Designing a nanobody against a Roseovarius DUF6916 protein

A histidine on a β-strand marks this site on the target, a DUF6916 domain-containing protein from Roseovarius. All three binding loops (CDRs) of the starting nanobody meet it.

Target sequence: MKLTAALFEPHVGEDIIVHLDDGTPFPLKLENVNRATGPTAQGPDTDAADCTVFSLGLAGPPQPVIKALTYPMTLPGHDPIHLFISPHAQDDDATYYNIAVT

Starting nanobody: QVQLQESGGGLVQAGGSLRLSCAASGSKFRIADMGWYRQAPGKEREFVAGITFDGDTEYADSVKGRFTISRDNAKNTVYLQMNSLKPEDTAVYYCAVPGFTTRGNPFDDPDNIEYWGQGTQVTVSS

Co-folded model of the target and the binder:
């Protein structure tokens, strides 16, 4: 399945389940979808449906911090997908993660 | 909002050393991806060194073996130890925090930087 920003945008505010190596479900809240900005894309300006270069910002508990790896992930209503996720920042309330989709 | 303050710049003779510091304030972040960029007069900002949340480091080829980035998470401060300085290292050095990135390396695109410091001048005389 080709992943698009539009697939994720309706799920902002919802959990994506990261399936850890031991099978533990690890919910992360999808906080934002960031479409790539760059040189002008050519073609019809229906970029919401066609954007395949984007990032996801996710938040989880401050601890534990999950290691930067590719994990199976479940988006509600979809079969699992495999995405590379990395911790990006941490405060007292949360650890924040980045998923780059290219 | 996050404010980044660089310090430790100055004038040094070629072959000398300086240590730059970047302290973040106004930020609730205790740990974040952070990096250093530099800009010489008439040139574009270029990547110098970065340290990720996990502590992985990356360096521009021009500074490998001479510069070392490190972080003190308790102080939310990043350091750049600059050894064997050359006149070519003369520039304003900026601390930076990248935003979310569509690339595997958060430092690859200076347009992806969410917060910039005000800069500190490093001048290396021959």
């Amino acid at each position: 399945m080709k992943l698009t920003a539009a697939l994720f945008e309706p799920h902002v505010g919802e959990d994506i389940i990261v399936h850890l190596d031991d099978g533990t479900p690890f919910p992360l809240k999808l906080e934002n979808v960031n479409r790539a900005t760059g040189p002008t894309a050519q073609g019809p300006d229906t970029d919401a449906a066609d954007c395949t270069v984007f990032s996801l910002g996710l938040a989880g508990p401050p601890q534990p911090v999950i290691k930067a790896l590719t994990y199976p992930m479940t988006l509600p209503g979809h079969d699992p997908i495999h995405l590379f996720i990395s911790p990006h920042a941490q405060d007292d309330d949360a650890t924040y993660y980045n998923i780059a989709v290219t | 909002q996050v404010q980044l303050q660089e310090s430790g710049g100055g004038l040094v003779q070629a072959g000398g050393s300086l240590r730059l510091s970047c302290a973040a304030s106004g930020s609730k972040f205790r740990i974040a991806d952070m990096g250093w960029y530099r800009q010489a007069p008439g040139k574009e900002r270029e990547f110098v060194a970065g340290i990720t949340f996990d502590g992985d480091t990356e360096y521009a080829d021009s500074v490998k073996g001479r510069f070392t980035i490190s972080r003190d998470n308790a102080k939310n401060t990043v350091y750049l130890q600059m050894n064997s300085l050359k006149p070519e290292d003369t520039a304003v050095y900026y601390c930076a925090v990248p935003g979310f990135t569509t690339r595997g390396n958060p430092f690859d695109d200076p347009d992806n930087i969410e917060y910039w410091g005000q800069g500190t001048q490093v001048t290396v005389s021959s």

That histidine is target H88, with each chain numbered sequentially rather than by an antibody scheme. The structures are computed, so every effect on binding is a prediction, not a measurement. All mutations are in the binder, and each variant is made from the template, the best design so far.

Q: Do A32L and D33T together hurt or help binding?

A: They are predicted to hurt badly. In the template's CDR1, A32 rests against target A89, while D33 hydrogen-bonds to target H88, including backbone to backbone. The variant has no reliable pose; crowding by leucine or loss of the aspartate could be responsible.

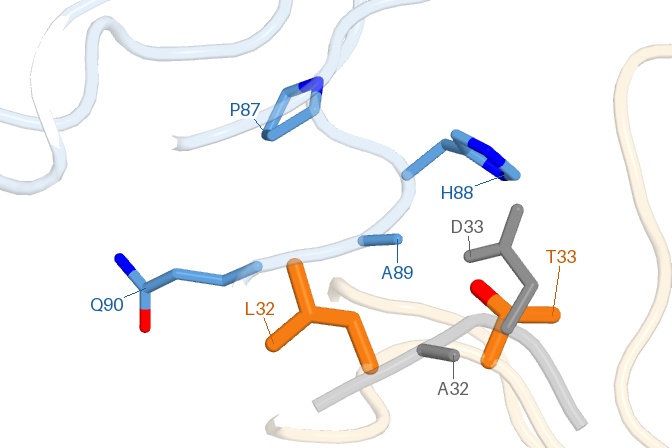
A32L and D33T beside target H88 and A89, with old side chains gray, new ones orange and target residues blue. Throughout, dashed lines are the polar contacts of just the one model drawn; the discussion ignores those that don't recur across predictions.

Q: How would binding shift with A32N, D54G and T102G?

A: It would likely weaken greatly, and no dependable pose emerges. In CDR3, T102 lies against target A36, V53 and F54, packing that glycine has no side chain to supply. Changes to A32 and to CDR2's peripheral D54 may also contribute.

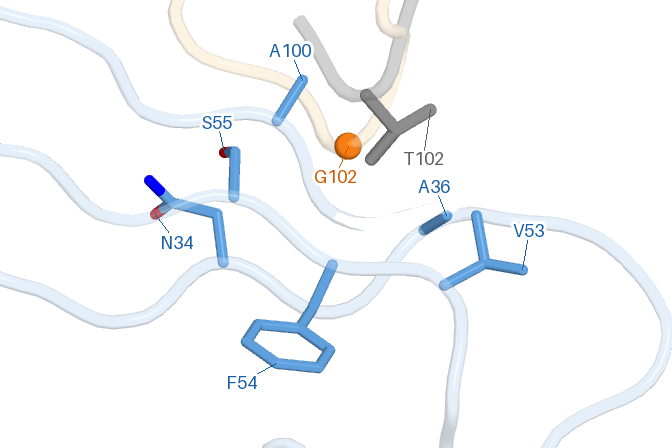
T102G near target A36, V53 and F54.

Q: Is complex formation favoured or disfavoured by A32P?

A: Strongly disfavoured in the model, which cannot place the variant convincingly. Alanine fits against target A89; proline may crowd that spot or distort the CDR1 backbone where it pairs with the target strand.

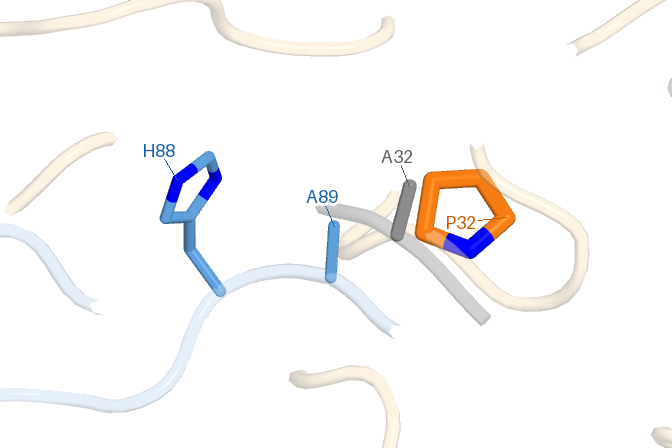
A32P beside target H88 and A89.

Q: My colleague thinks the F29A, D33Q variant binds more poorly than the template. Is that true?

A: Yes, predicted binding is far poorer, with no settled pose. Alanine probably cannot fill the space that CDR1's F29 occupies against target A89 and Y96, and glutamine may upset the bonds to target H88.

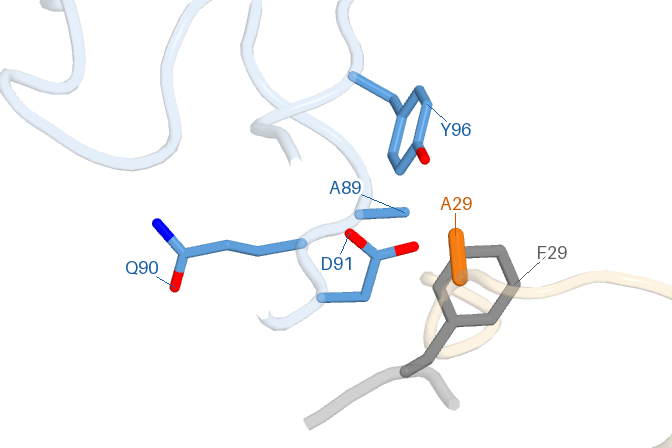
F29A near target A89 and Y96.

Q: Does F29Y hurt or help?

A: Neither, by prediction, so the template stays. Tyrosine covers target A89 and Y96 as phenylalanine does, suggesting that its hydroxyl is tolerated but adds little.

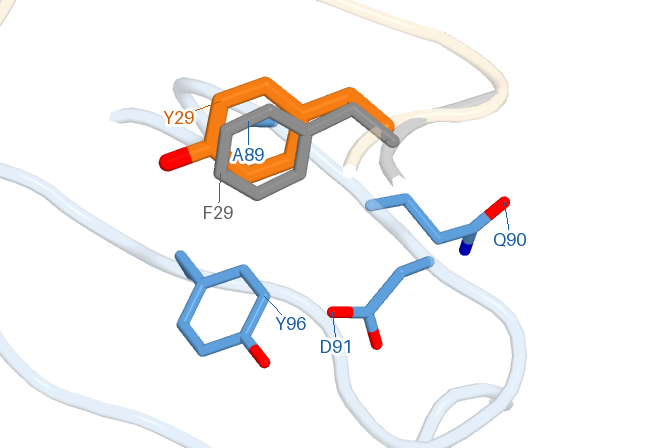
F29Y beside target A89 and Y96.

Q: What would I31E with T101R do to binding?

A: It is expected to weaken. Binder I31 and T101 make backbone hydrogen bonds with target Q90 and N98, respectively. Charged replacements might disturb these bonds, but the variant's placement is too uncertain to tell.

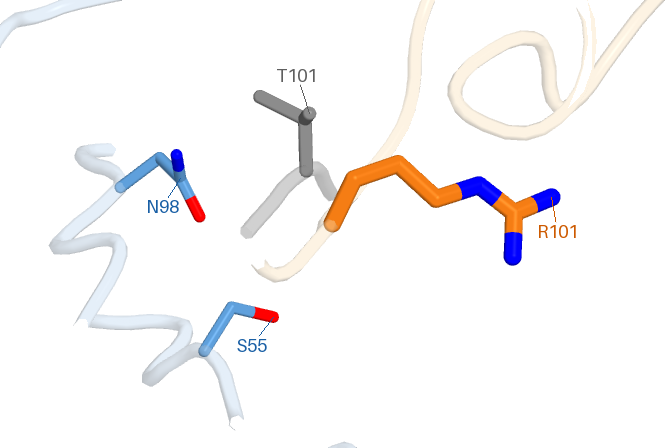
T101R near target S55 and N98.

Q: Do A32S, D54G and R103G favour or disfavour the complex?

A: They disfavour the modelled complex, leaving no clear pose. Binder D54 only grazes target A68 and P87, as R103 does target A100. The glycines may loosen the loops, or polar serine may suit target A89 less than alanine does.

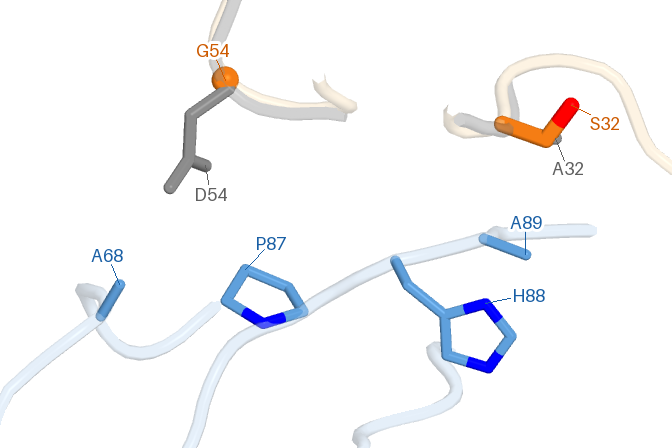
A32S and D54G with target A68, P87, H88 and A89.

Q: Would you agree that A32L, D33L and T101S together weaken binding?

A: Yes, severely, according to the prediction, and no trustworthy pose remains. Serine could keep the backbone bond to target N98, but the leucines add bulk beside target A89 and remove a polar partner for target H88. Their separate effects are unknown.

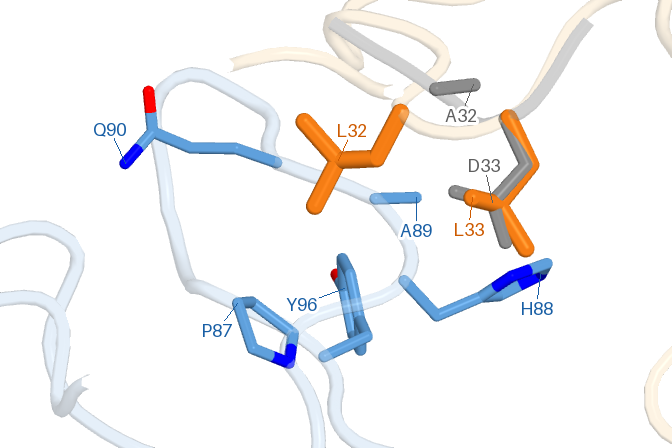
A32L and D33L, laid onto the template's pose, near target H88 and A89.

Q: Does F100Y hurt or help binding?

A: It is predicted to help, and this variant becomes the template. The CDR3 ring stays against target N32, G57, H88 and N98 but leaves target N34, while binder F29 loses contact with target Y96. A hydroxyl may suit these polar surroundings, though the contacts do not explain the gain.

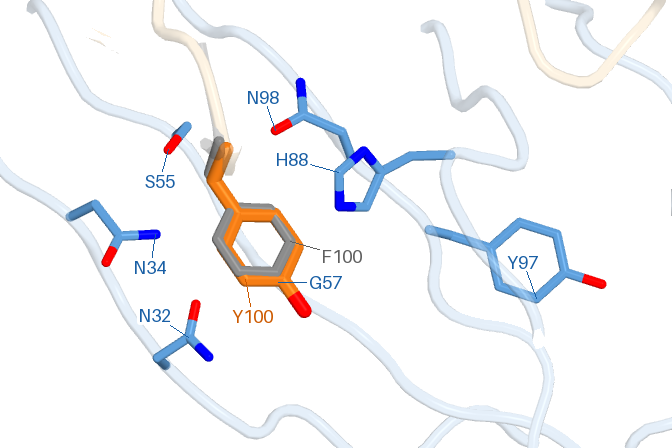
F100Y among target N32, N34, G57, H88 and N98.

Q: How would binding shift with F53D and R103H?

A: It would likely fall sharply; the model finds no convincing arrangement. CDR2's F53 spreads over target V65 and the stretch from P87 to Q90, whereas R103 merely brushes target T40 and A100. Putting a small charged group on that partly nonpolar patch is the likelier cause, though it is not tested alone.

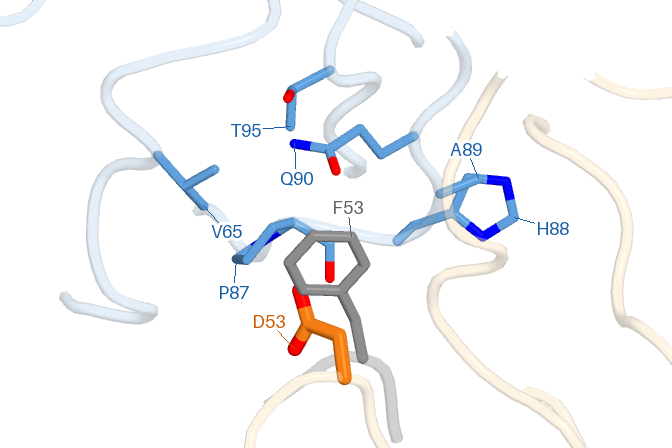
F53D, laid onto the template's pose, near target V65 and P87 to Q90.

Q: Is complex formation favoured or disfavoured by T101S?

A: Neither; computed binding is about the same, and the template keeps threonine. The backbone bond to target N98 survives, so the methyl group seems dispensable, although binder T102 loses contact with target V53.

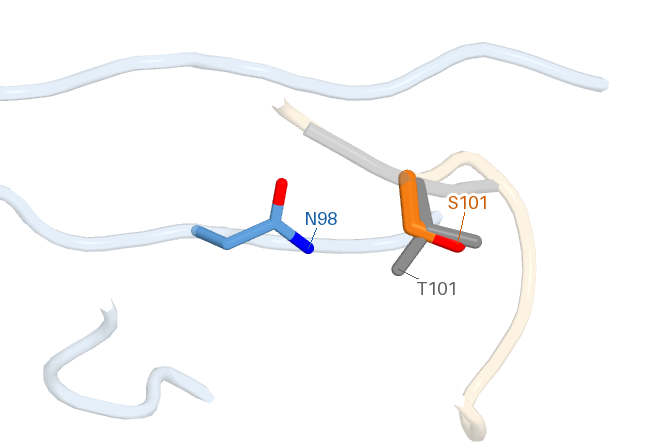
T101S beside target N98.

Q: My colleague expects S27D with Y100F to bind more poorly than the template. What is your opinion?

A: The prediction agrees. Position 27 loses its faint contact with target D92, perhaps through charge repulsion. Phenylalanine keeps tyrosine's packing partners, but reverses a mutation that helps on its own.

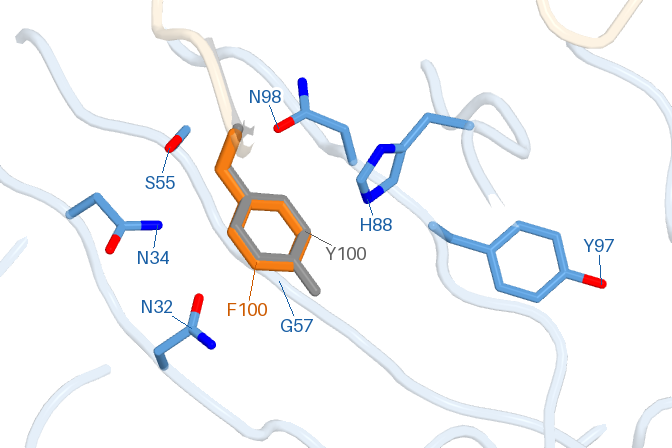
Y100F among target N32, G57, H88 and N98.

Q: Do D33P and R103S hurt or help?

A: They help predicted binding, and both enter the template. Proline gives up the hydrogen bonds to target H88 but still leans on it, and S103 skims target A100. Binder K28 gains a hydrogen bond to target Y96 and F29 regains its packing there, while binder A32 leaves target A89. Proline may hold CDR1 in a useful shape, though the gain could also come from R103S.

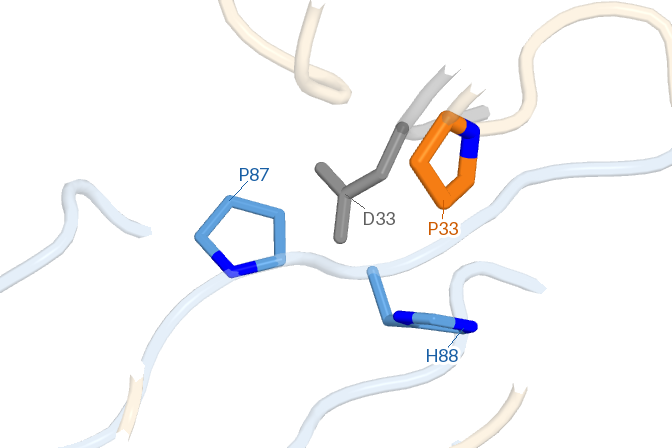
D33P beside target P87 and H88.

Q: How would binding respond to P33N, F53H and S103E?

A: It is expected to weaken greatly, with no reliable pose. Asparagine removes proline's constraint beside target H88, histidine offers target V65 and P87 a smaller, more polar ring, and glutamate adds charge near target A100. Any of these could contribute.

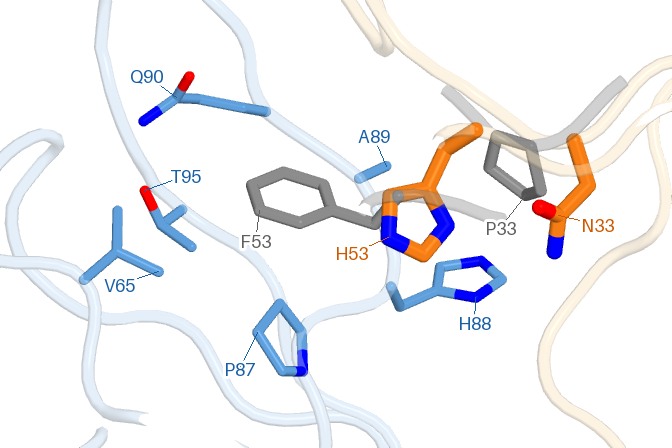
F53H and P33N near target V65, P87 and H88.

Q: Is the complex favoured or disfavoured by F29L, T101S and P110V?

A: Favoured in the model, and all three are carried forward. L29 keeps the packing against target A89 and Y96, S101 keeps the backbone bond to target N98, and position 110 in CDR3 makes no lasting target contact before or after. Binder K28 trades its bond to target Y96 for a salt bridge with target D93, while binder T102 loses target V53. The new charge pair may help, but no single mutation can be credited.

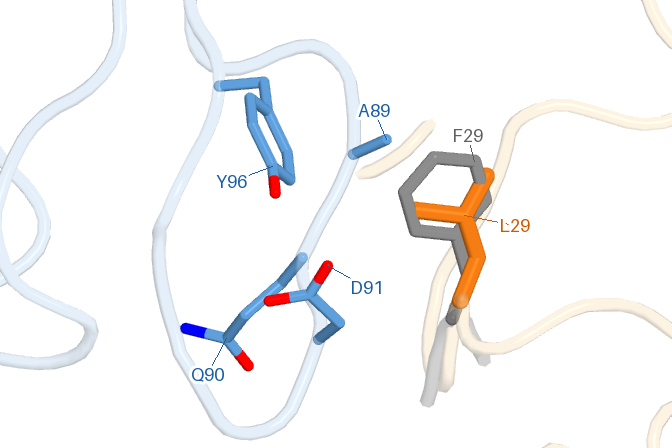
F29L beside target A89 and Y96.

Q: Is it true, as my colleague suspects, that D54N weakens binding?

A: No, predicted binding is comparable, and the template is unchanged. Asparagine drops the aspartate's glancing contact with target P87, which apparently matters little.

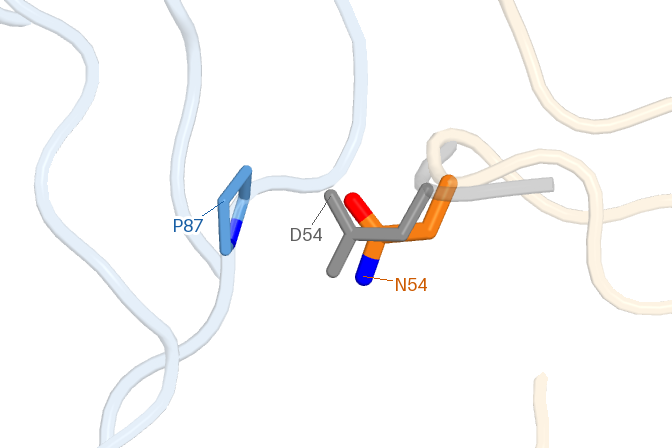
D54N near target P87.

The best design carries F29L, D33P, F100Y, T101S, R103S and P110V. It is predicted to bind far better than the start, with moderate confidence in its modelled interface.

Final nanobody: QVQLQESGGGLVQAGGSLRLSCAASGSKLRIAPMGWYRQAPGKEREFVAGITFDGDTEYADSVKGRFTISRDNAKNTVYLQMNSLKPEDTAVYYCAVPGYSTSGNPFDDVDNIEYWGQGTQVTVSS

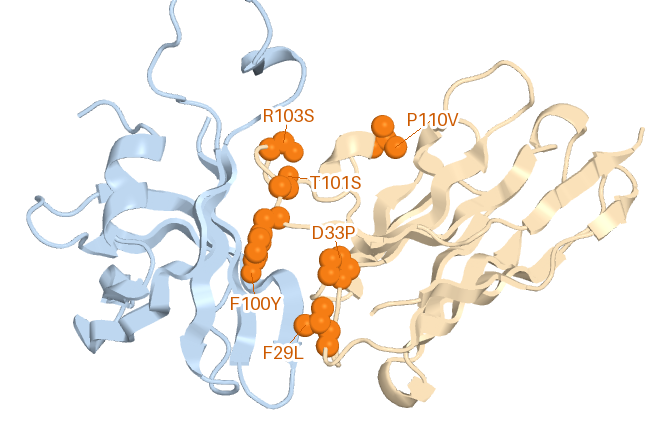
The final complex, with the target pale blue, the binder pale orange and side chains that differ from the start as orange spheres.

For this target, the predictions favour a CDR1 whose R30 and I31 pair backbones with target Q90, and whose positive K28 and R30 meet the acidic target residues D91 to D93. Position 29 suits a sizeable hydrophobic side chain against target A89 and Y96. Around target H88, they favour proline at 33 (tested together with R103S), phenylalanine at 53 and tyrosine at 100. Serine or threonine at 101 preserves the backbone bond to target N98, and binder T102 covers target A36, F54 and S55.

The predictions argue against proline at 32. Less certainly, because the evidence comes from combined mutations, they also discourage other replacements of A32, alanine at 29, charge at 31 or 101, glycine at 102, and a polar or charged side chain at 53.